The binder, a 73-residue minibinder of strands and loops, covers a mostly helical surface of a HEPN domain-containing protein from unclassified Candidatus Omnitrophota. All structures and binding outcomes here come from computation, not measurement.

Target sequence, possibly one domain of the protein: MHAFTESEKWLQKASDCYDDADILIDYGKKQGPVKIIYYSAFSCAKALLTLHKIKAVKHSSVMSLFGKVLVKEKGLDKKFGRFLNETFNKRKNADYTTSPEEFSRNELKGLLKTSSDFIQVTREYIAQIKLLNACVIAKDKKTAGVS

Starting binder: QKLTLRVPEGPYVYELHAEGDKATFLRRPANSTDEAKAERDPSDRDNKLKREDGDLYLVIKMFGKEERAKIKQ

Here is the predicted structure of the unmutated complex.
């Protein structure tokens, strides 16, 4: 129960960030939304890692463990690992200049679509784990030579 | 045999409806009691109930991989 609660808080933060970015893009902002989109993606990654009781604080650890556990081990589409890394780099590059890159509305809408997809698969994954737990996952492999 | 499971998650209540060897994954708005508003979730594919050696399992396809849970009866 506690793992779902904290994971769900991270997912809610991802959804709130998505909503904020969507509003700013509709308002015509061309650089600020990318930072917020990154935080939405980061929050999805945190939700999934938290669900698996993996505590990662640093951005680099979150990106590394997300790629290892969720993409490689669990089979999540690698486009979300790429998305997390790409938005991190776009945010970081903007922070080191007084003339940050502006992104077209089409580019921002594409990032927003991937952000929405990421939130949706994160939500579905949490729901599916809840369903498996509701079945009382108890299949214990006994090693006494029969199982 | 029939199994119906419901779990809330965010803006939805997710529902798994399993009958025979097939299972359907639906979602409906969490703020509605109208079950007719349930629709198939985009991730719904290849979910099933499976009986092996007298035990019943829920099998869910998650990211192209099977995950299983034994159903206690």
């Amino acid at each position: 129960m506690h793992a779902f609660t904290e994971s769900e808080k991270w997912l809610q933060k991802a959804s709130d960030c998505y909503d904020d970015a969507d509003i700013l893009i509709d308002y015509g902002k061309k650089q600020g939304p990318v930072k917020i989109i990154y935080y939405s993606a980061f929050s999805c990654a945190k939700a999934l890692l938290t669900l698996h009781k993996i505590k990662a604080v640093k951005h680099s650890s979150v990106m590394s463990l997300f790629g290892k556990v969720l993409v490689k081990e669990k089979g999540l589409d690698k486009k979300f690992g790429r998305f997390l890394n790409e938005t991190f780099n776009k945010r970081k590059n903007a922070d080191y200049t007084t003339s940050p890159e502006e992104f077209s509305r089409n580019e921002l809408k594409g990032l927003l679509k991937t952000s929405s997809d990421f939130i949706q698969v994160t939500r579905e994954y949490i729901a599916q784990i809840k369903l498996l737990n509701a079945c009382v996952i108890a299949k214990d492999k006994k090693t006494a030579g029969v199982s | 045999q029939k199994l119906t499971l419901r779990v809330p998650e965010g803006p939805y209540v997710y529902e798994l409806h399993a009958e025979g060897d097939k299972a359907t994954f639906l979602r409906r708005p969490a703020n509605s009691t109208d079950e007719a508003k349930a629709e198939r979730d985009p991730s719904d594919r290849d979910n099933k109930l499976k009986r092996e050696d007298g035990d019943l399992y829920l099998v869910i396809k998650m990211f192209g991989k099977e995950e299983r849970a034994k159903i206690k009866q």

Each variant is built on and compared with the best design so far, initially the starting binder. Mutations are always in the binder, and the residues they touch are the target's.

## Variant 1

Problem: Loop residue Pro11 rests on target Arg123, while strand residues Ala18 and Arg28 make no lasting contact. Are Pro11Lys, Ala18Pro and Arg28Ser predicted to favour binding?

Solution: No, they are strongly unfavourable, and no reliable pose emerges. Lysine may repel Arg123, or proline may disrupt its strand.

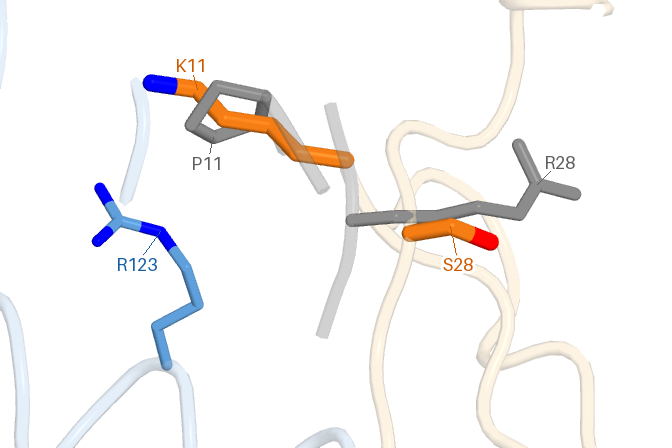
Pro11Lys and Arg28Ser laid onto the earlier pose with target Arg123, showing old side chains in gray, new in orange and target residues in blue. In every panel, a dashed line is a polar contact in that particular model; the text follows the consensus of the predictions, so the two can differ.

## Variant 2

Problem: In the loops, Asp46 has no stable contact and Lys72 grazes target Cys135, Val136 and Ala138. Do Asp46Gly and Lys72Arg make a stronger or weaker predicted binder?

Solution: Stronger, and both carry forward. Arg72 stays peripheral, but binder Ser43 reaches target Glu124 and binder Asn47 hydrogen-bonds to target Gln128. Glycine's flexibility may let that loop settle.

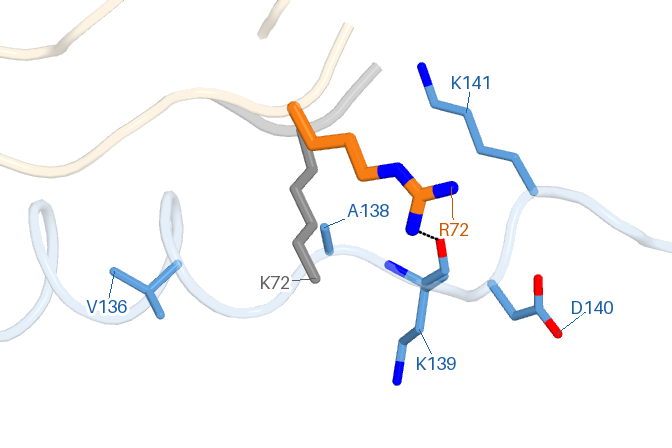
Lys72Arg with target Val136, Ala138 and Lys139.

## Variant 3

Problem: Strand residue Tyr12 brushes target Arg123, and loop residue Phe63 nestles against Gly75, Leu76, Val121 and Tyr125. Would Tyr12Trp and Phe63Ser strengthen the modelled grip?

Solution: No, it weakens greatly, leaving no dependable pose. Small, polar serine probably cannot cover the ring's hydrophobic patch.

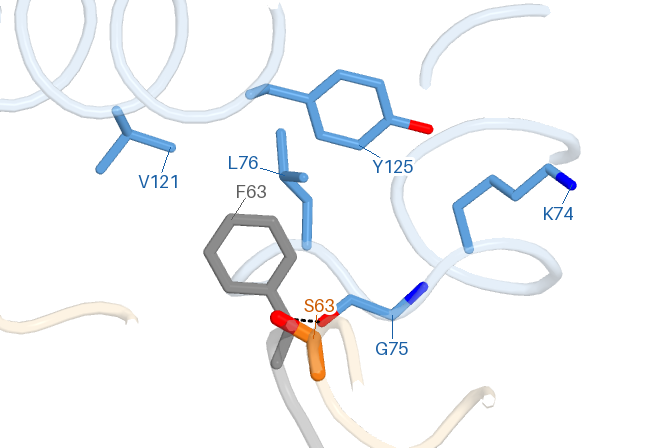
Phe63Ser with target Leu76, Val121 and Tyr125.

## Variant 4

Problem: Pro8, in the first strand, hydrogen-bonds through its backbone to target Lys130, and Phe63 covers its patch. What is the expected effect of Pro8Lys and Phe63Leu?

Solution: Binding is expected to diminish sharply. The backbone bond survives, but Leu63 misses target Gly75 and Val121. Poorer filling may contribute, as may positive charge near Lys130.

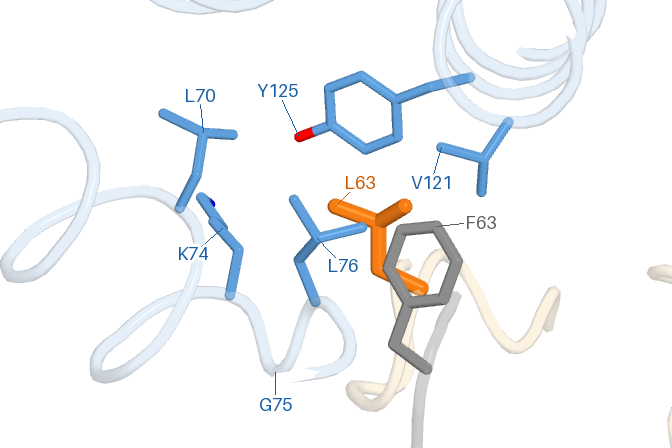
Phe63Leu with target Lys74, Leu76, Val121 and Tyr125.

## Variant 5

Problem: On the strands, Tyr12 skims target Arg123, and Lys70 skims Cys135 and Val136. Are Tyr12Asn and Lys70Arg predicted to be favourable?

Solution: They are neutral and are not kept. Asn12 loses touch and Arg70 only grazes Cys135, suggesting that these light contacts matter little.

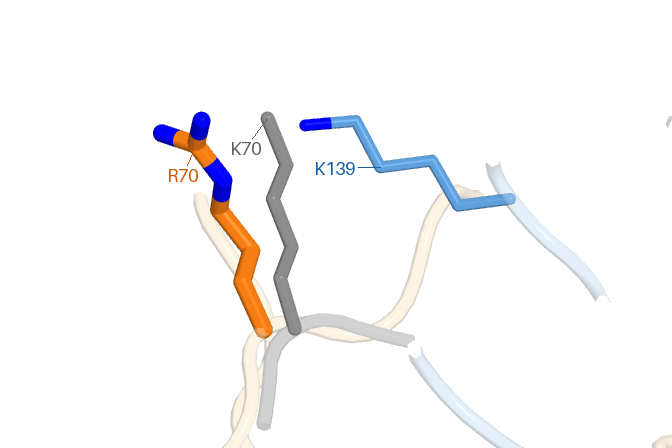
Lys70Arg with target Lys139.

## Variant 6

Problem: Besides Phe63 on its patch, strand residue Val7 lies against target Lys130 and Leu131, while Glu67 forms a salt bridge with Lys74 and touches Leu132. Is predicted binding stronger or weaker with Val7Met, Phe63Tyr and Glu67Asp?

Solution: Much weaker, with no trustworthy pose. Methionine or tyrosine could crowd the interface, or the shorter aspartate could miss Lys74.

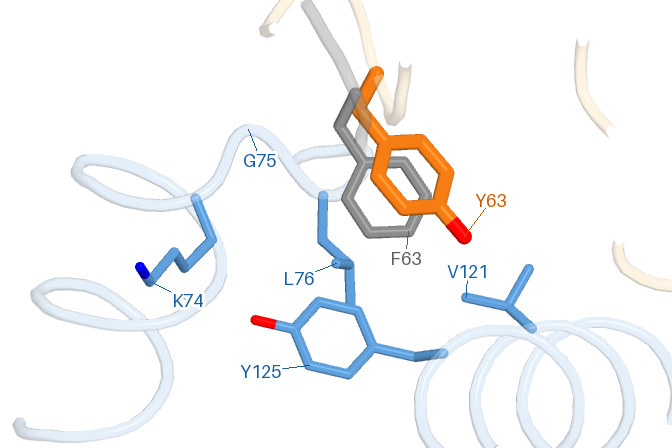
Phe63Tyr with target Leu76, Val121 and Tyr125.

## Variant 7

Problem: Pro8 bonds to target Lys130. Its neighbour Glu9 forms a salt bridge with that lysine but sits near the target's Glu8. Strand residue Met62 touches Tyr125, Gln128 and Ile129. Would Pro8Glu, Glu9Val and Met62Ile tighten the modelled grip?

Solution: Yes, and all three carry forward. The backbone bond persists, Val9 fits against target Arg123, Ile126, Ala127 and Lys130, and Ile62 retains Tyr125 and Gln128. Nonpolar packing and relief from repulsion may outweigh the lost salt bridge.

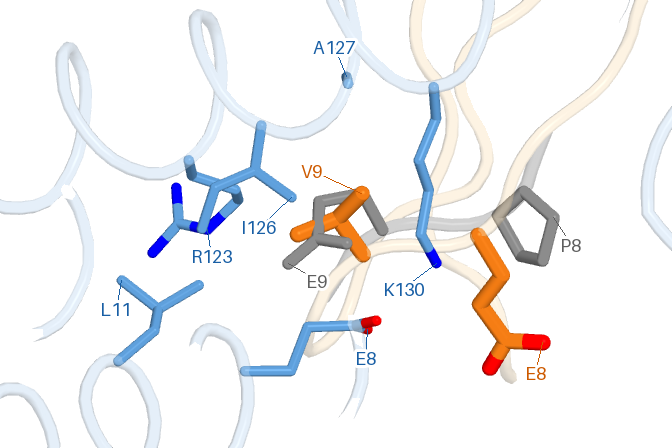
Glu9Val and Pro8Glu with target Glu8, Ile126 and Lys130.

## Variant 8

Problem: Strand residue Lys2 makes no lasting contact, and Ile62 leans on target Tyr125 and Gln128. What should Lys2Thr and Ile62His do to binding?

Solution: A large drop is expected. His62 keeps both partners, so contacts explain little, though its polar ring may suit them less well.

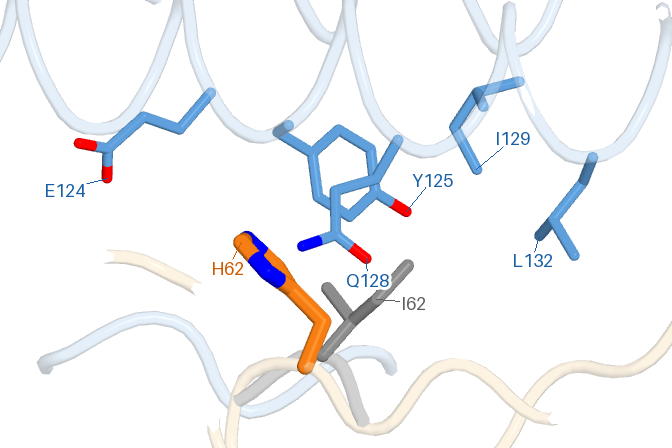
Ile62His with target Tyr125 and Gln128.

## Variant 9

Problem: On the strands, Leu3 has no stable partner and Leu58 touches target Cys135. Phe63's patch now includes Lys74. Are Leu3Ile, Leu58Thr and Phe63Tyr predicted to be favourable?

Solution: No, they are very unfavourable. Thr58 still reaches Cys135, but Tyr63 loses Lys74 and Gly75. The added hydroxyl may displace the ring, and threonine offers less nonpolar surface.

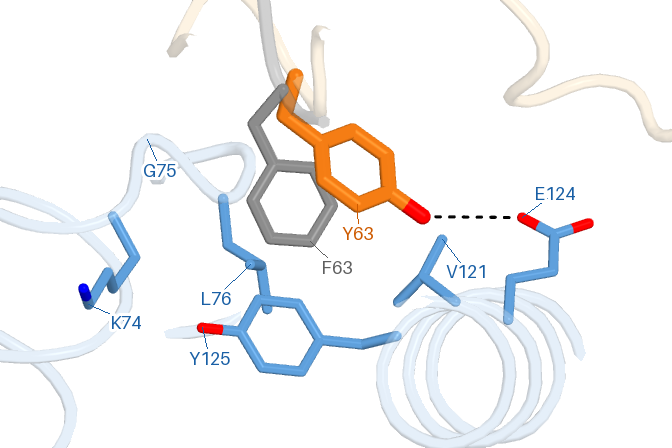
Phe63Tyr with target Lys74, Gly75 and Tyr125.

## Variant 10

Problem: Binder Glu8 makes the backbone bond to target Lys130, and Arg72 brushes Cys135, Val136 and Ala138. Do Glu8Arg and Arg72Gln give a stronger or weaker predicted binder?

Solution: Weaker. The bond remains, and Gln72 meets target Lys139. As with lysine earlier, positive charge at position 8 may sit poorly near Lys130.

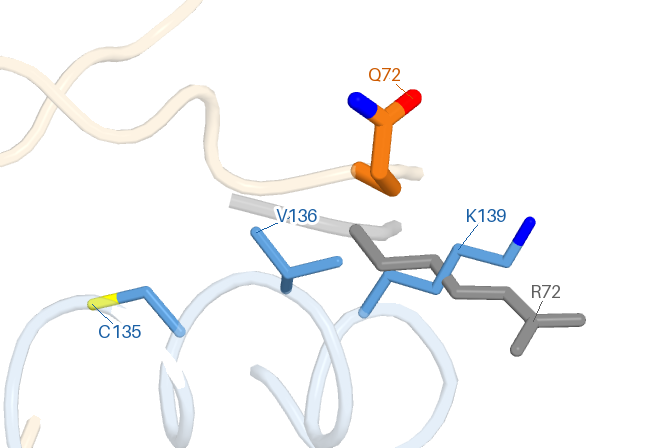
Arg72Gln with target Cys135, Val136 and Lys139.

## Variant 11

Problem: Ile62 and Phe63 share target Tyr125. On the next strand, Lys65 hydrogen-bonds to the Glu73 backbone and Glu67 grazes Lys74 and Leu132. Would Ile62Val, Phe63His, Lys65Pro and Glu67Asp strengthen the modelled grip?

Solution: No, it weakens severely. Val62 and His63 both leave Tyr125, and Pro65 loses the Glu73 bond. His63 bonds to target Glu124 and Gln128, apparently poor compensation for the lost packing.

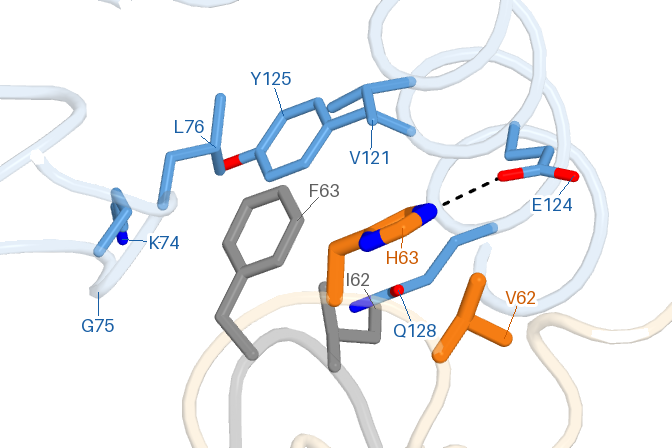
Phe63His and Ile62Val with target Glu124, Tyr125 and Gln128.

## Variant 12

Problem: Strand residues Arg6, Arg27 and Lys70 lightly touch target Leu131, Gln120/Glu124 and Cys135/Val136, respectively. Loop residue Asp41 presses against the like-charged Glu124. What is expected of Arg6Tyr, Arg27Val, Asp41Glu and Lys70Arg?

Solution: Predicted binding diminishes. Tyr6 and Val27 lose contact, while Glu41 bonds to target Gln120 but still faces Glu124. Removing Arg27 may leave that repulsion less balanced.

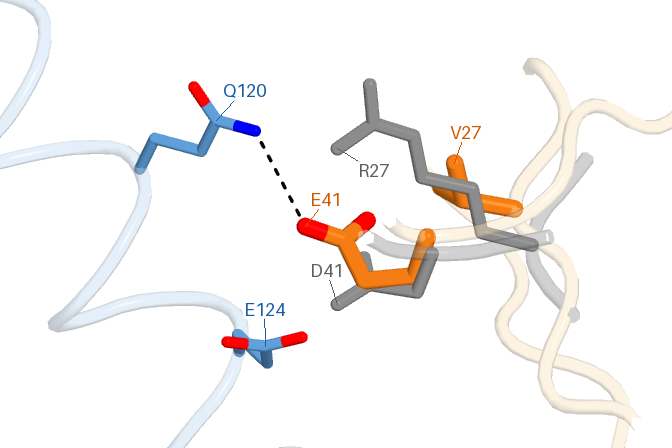
Asp41Glu and Arg27Val with target Gln120 and Glu124.

## Variant 13

Problem: In the loops, Pro11 rests on target Arg123 and Ser43 hydrogen-bonds to Gln128. Are Pro11Thr and Ser43His predicted to favour binding?

Solution: No, they are unfavourable. Thr11 loses Arg123, and His43 switches its bond to target Glu124. Proline's packing and rigidity may be missed.

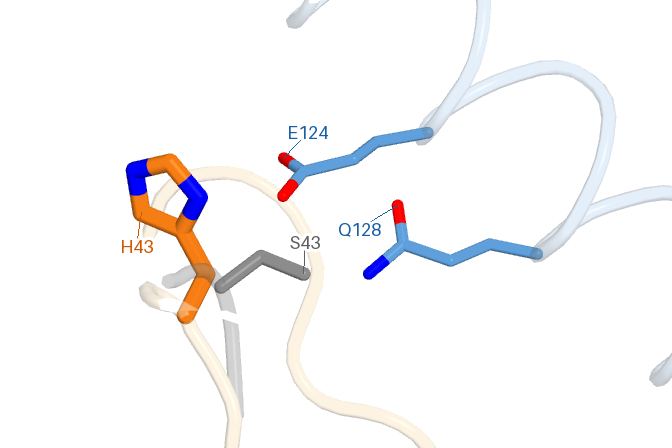
Ser43His with target Glu124 and Gln128.

## Variant 14

Problem: On the strands, Phe25 touches target Gln128 and Leu131, and Ile60 touches Gln128 and Leu132. In the loops, Lys37 lacks a steady partner and Asp41 faces Glu124. Is predicted binding stronger or weaker with Phe25Leu, Lys37Ser, Asp41Ser and Ile60Leu?

Solution: Stronger, and all four carry forward. Leu25 keeps Leu131, Leu60 keeps both partners, and binder Ser41 and Tyr14 hydrogen-bond to Glu124. Trading repulsion for hydrogen bonds plausibly helps, though no mutation is tested alone.

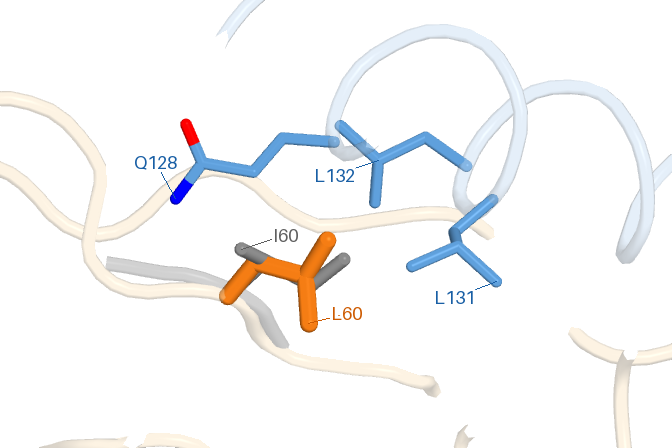
Ile60Leu with target Gln128, Leu131 and Leu132.

## Variant 15

Problem: Along the strands, Leu5 touches target Leu131 and Ala134, binder Glu8 bonds to Lys130, Tyr14 bonds to Glu124, and Leu58 touches Leu132 and Cys135. Would Leu5Lys, Glu8Ser, Tyr14Phe and Leu58Tyr tighten the modelled grip?

Solution: No, it loosens greatly. Ser8 keeps the backbone bond, but Lys5 only skims its partners, Phe14 cannot hydrogen-bond, and Tyr58 loses Leu132. Charge and bulk probably disturb this nonpolar stretch.

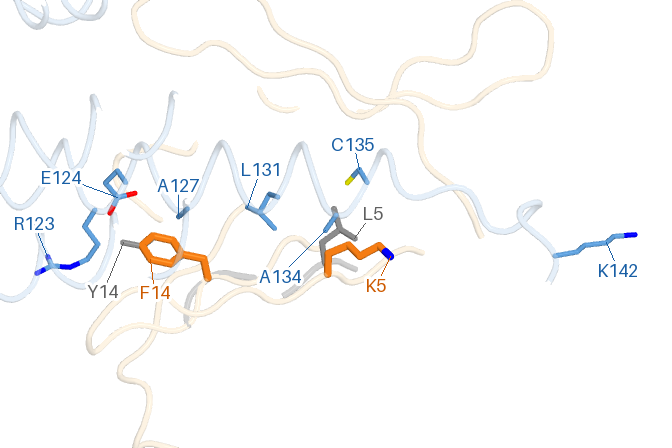
Tyr14Phe and Leu5Lys with target Glu124, Leu131 and Ala134.

## Variant 16

Problem: Val7 lies against target Ala127, Lys130 and Leu131, Phe63 covers its patch, and strand residue Ala69 meets Leu132 and Cys135. What is the expected effect of Val7Trp, Phe63Leu and Ala69Met?

Solution: Binding is expected to diminish. Trp7 and Met69 keep their partners, and Trp7 bonds to the Ala127 backbone, but binder Leu5 and Leu25 lose Leu131, perhaps through crowding. Leu63 again misses Val121.

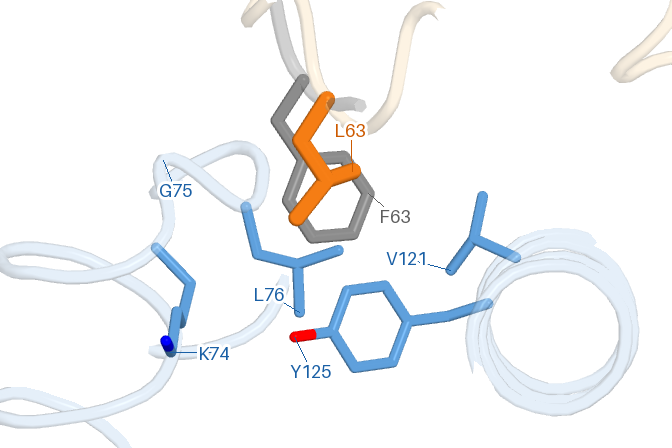
Phe63Leu with target Leu76, Val121 and Tyr125.

## Variant 17

Problem: Ser41 hydrogen-bonds to target Glu124, and strand residue Arg68 grazes Leu132. Are Ser41Gln and Arg68Gln predicted to be favourable?

Solution: They are neutral and are not adopted. Both glutamines touch only lightly, and binder positions 41 and 14 lose their bonds to Glu124. Avoiding negative charge here may matter more than those bonds.

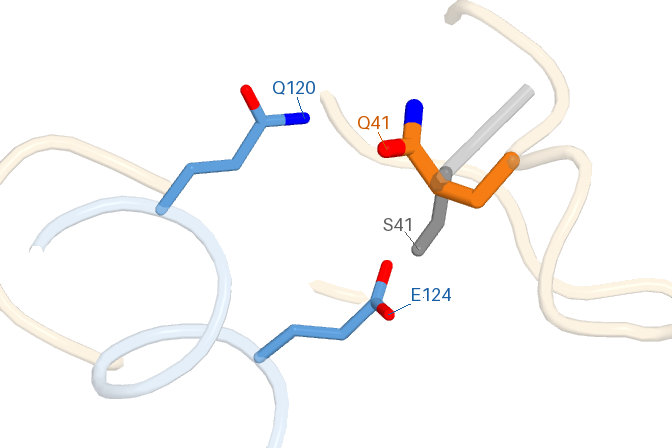
Ser41Gln with target Gln120 and Glu124.

## Variant 18

Problem: Binder Glu8 bonds to target Lys130, and loop residue Arg40 has no lasting contact. Do Glu8Ala and Arg40Pro make a stronger or weaker predicted binder?

Solution: Neither, it is about on par, and they are not kept. Ala8 preserves the backbone bond, so the acidic side chain seems dispensable.

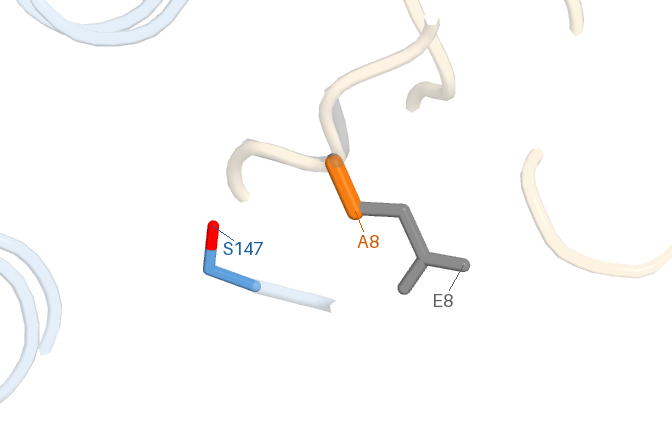
Glu8Ala with target Ser147.

## What the target wants

The best design overall is variant 14, which includes the mutations of variants 2 and 7 and is predicted to bind far better than the start.

Final binder: QKLTLRVEVGPYVYELHAEGDKATLLRRPANSTDEASAERSPSDRGNKLKREDGDLYLVLKIFGKEERAKIRQ

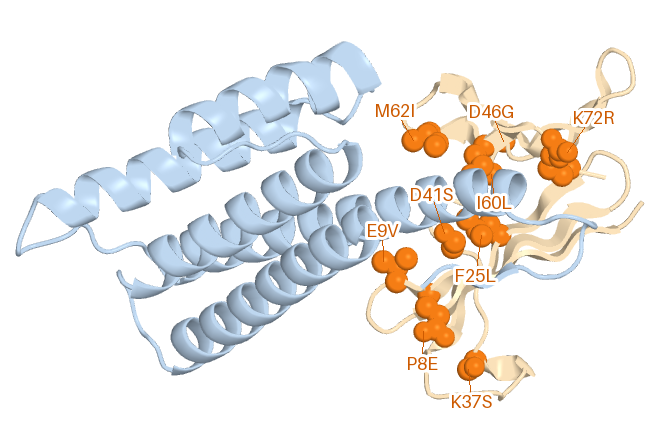
The final complex, with the target pale blue, the binder pale orange and side chains that differ from the start as orange spheres.

Because mutations come in groups, preferences at single positions are inferences. The predictions favour a nonpolar binder face along the target helix from Arg123 to Cys135: Val7 and Val9 around target Ala127, Leu5 and Leu25 on Leu131, and Leu58, Leu60 and Ala69 around Leu132 and Cys135. Binder Ile62 and Phe63 cover target Tyr125, with the phenylalanine also reaching Leu76 and Val121. Every variant that replaces this ring fares worse.

Among the remaining binder positions, the predictions favour proline at 11 against target Arg123, an acidic or neutral residue at 8 with its backbone bonded to Lys130, and an uncharged polar residue at 41 beside Glu124, which binder Tyr14, Arg27 and Ser43 also engage. They argue against acids at 9 and 41, positive charge at 5 and 8, bulky replacements at 7 and 58, and polar ones at 62 and 63.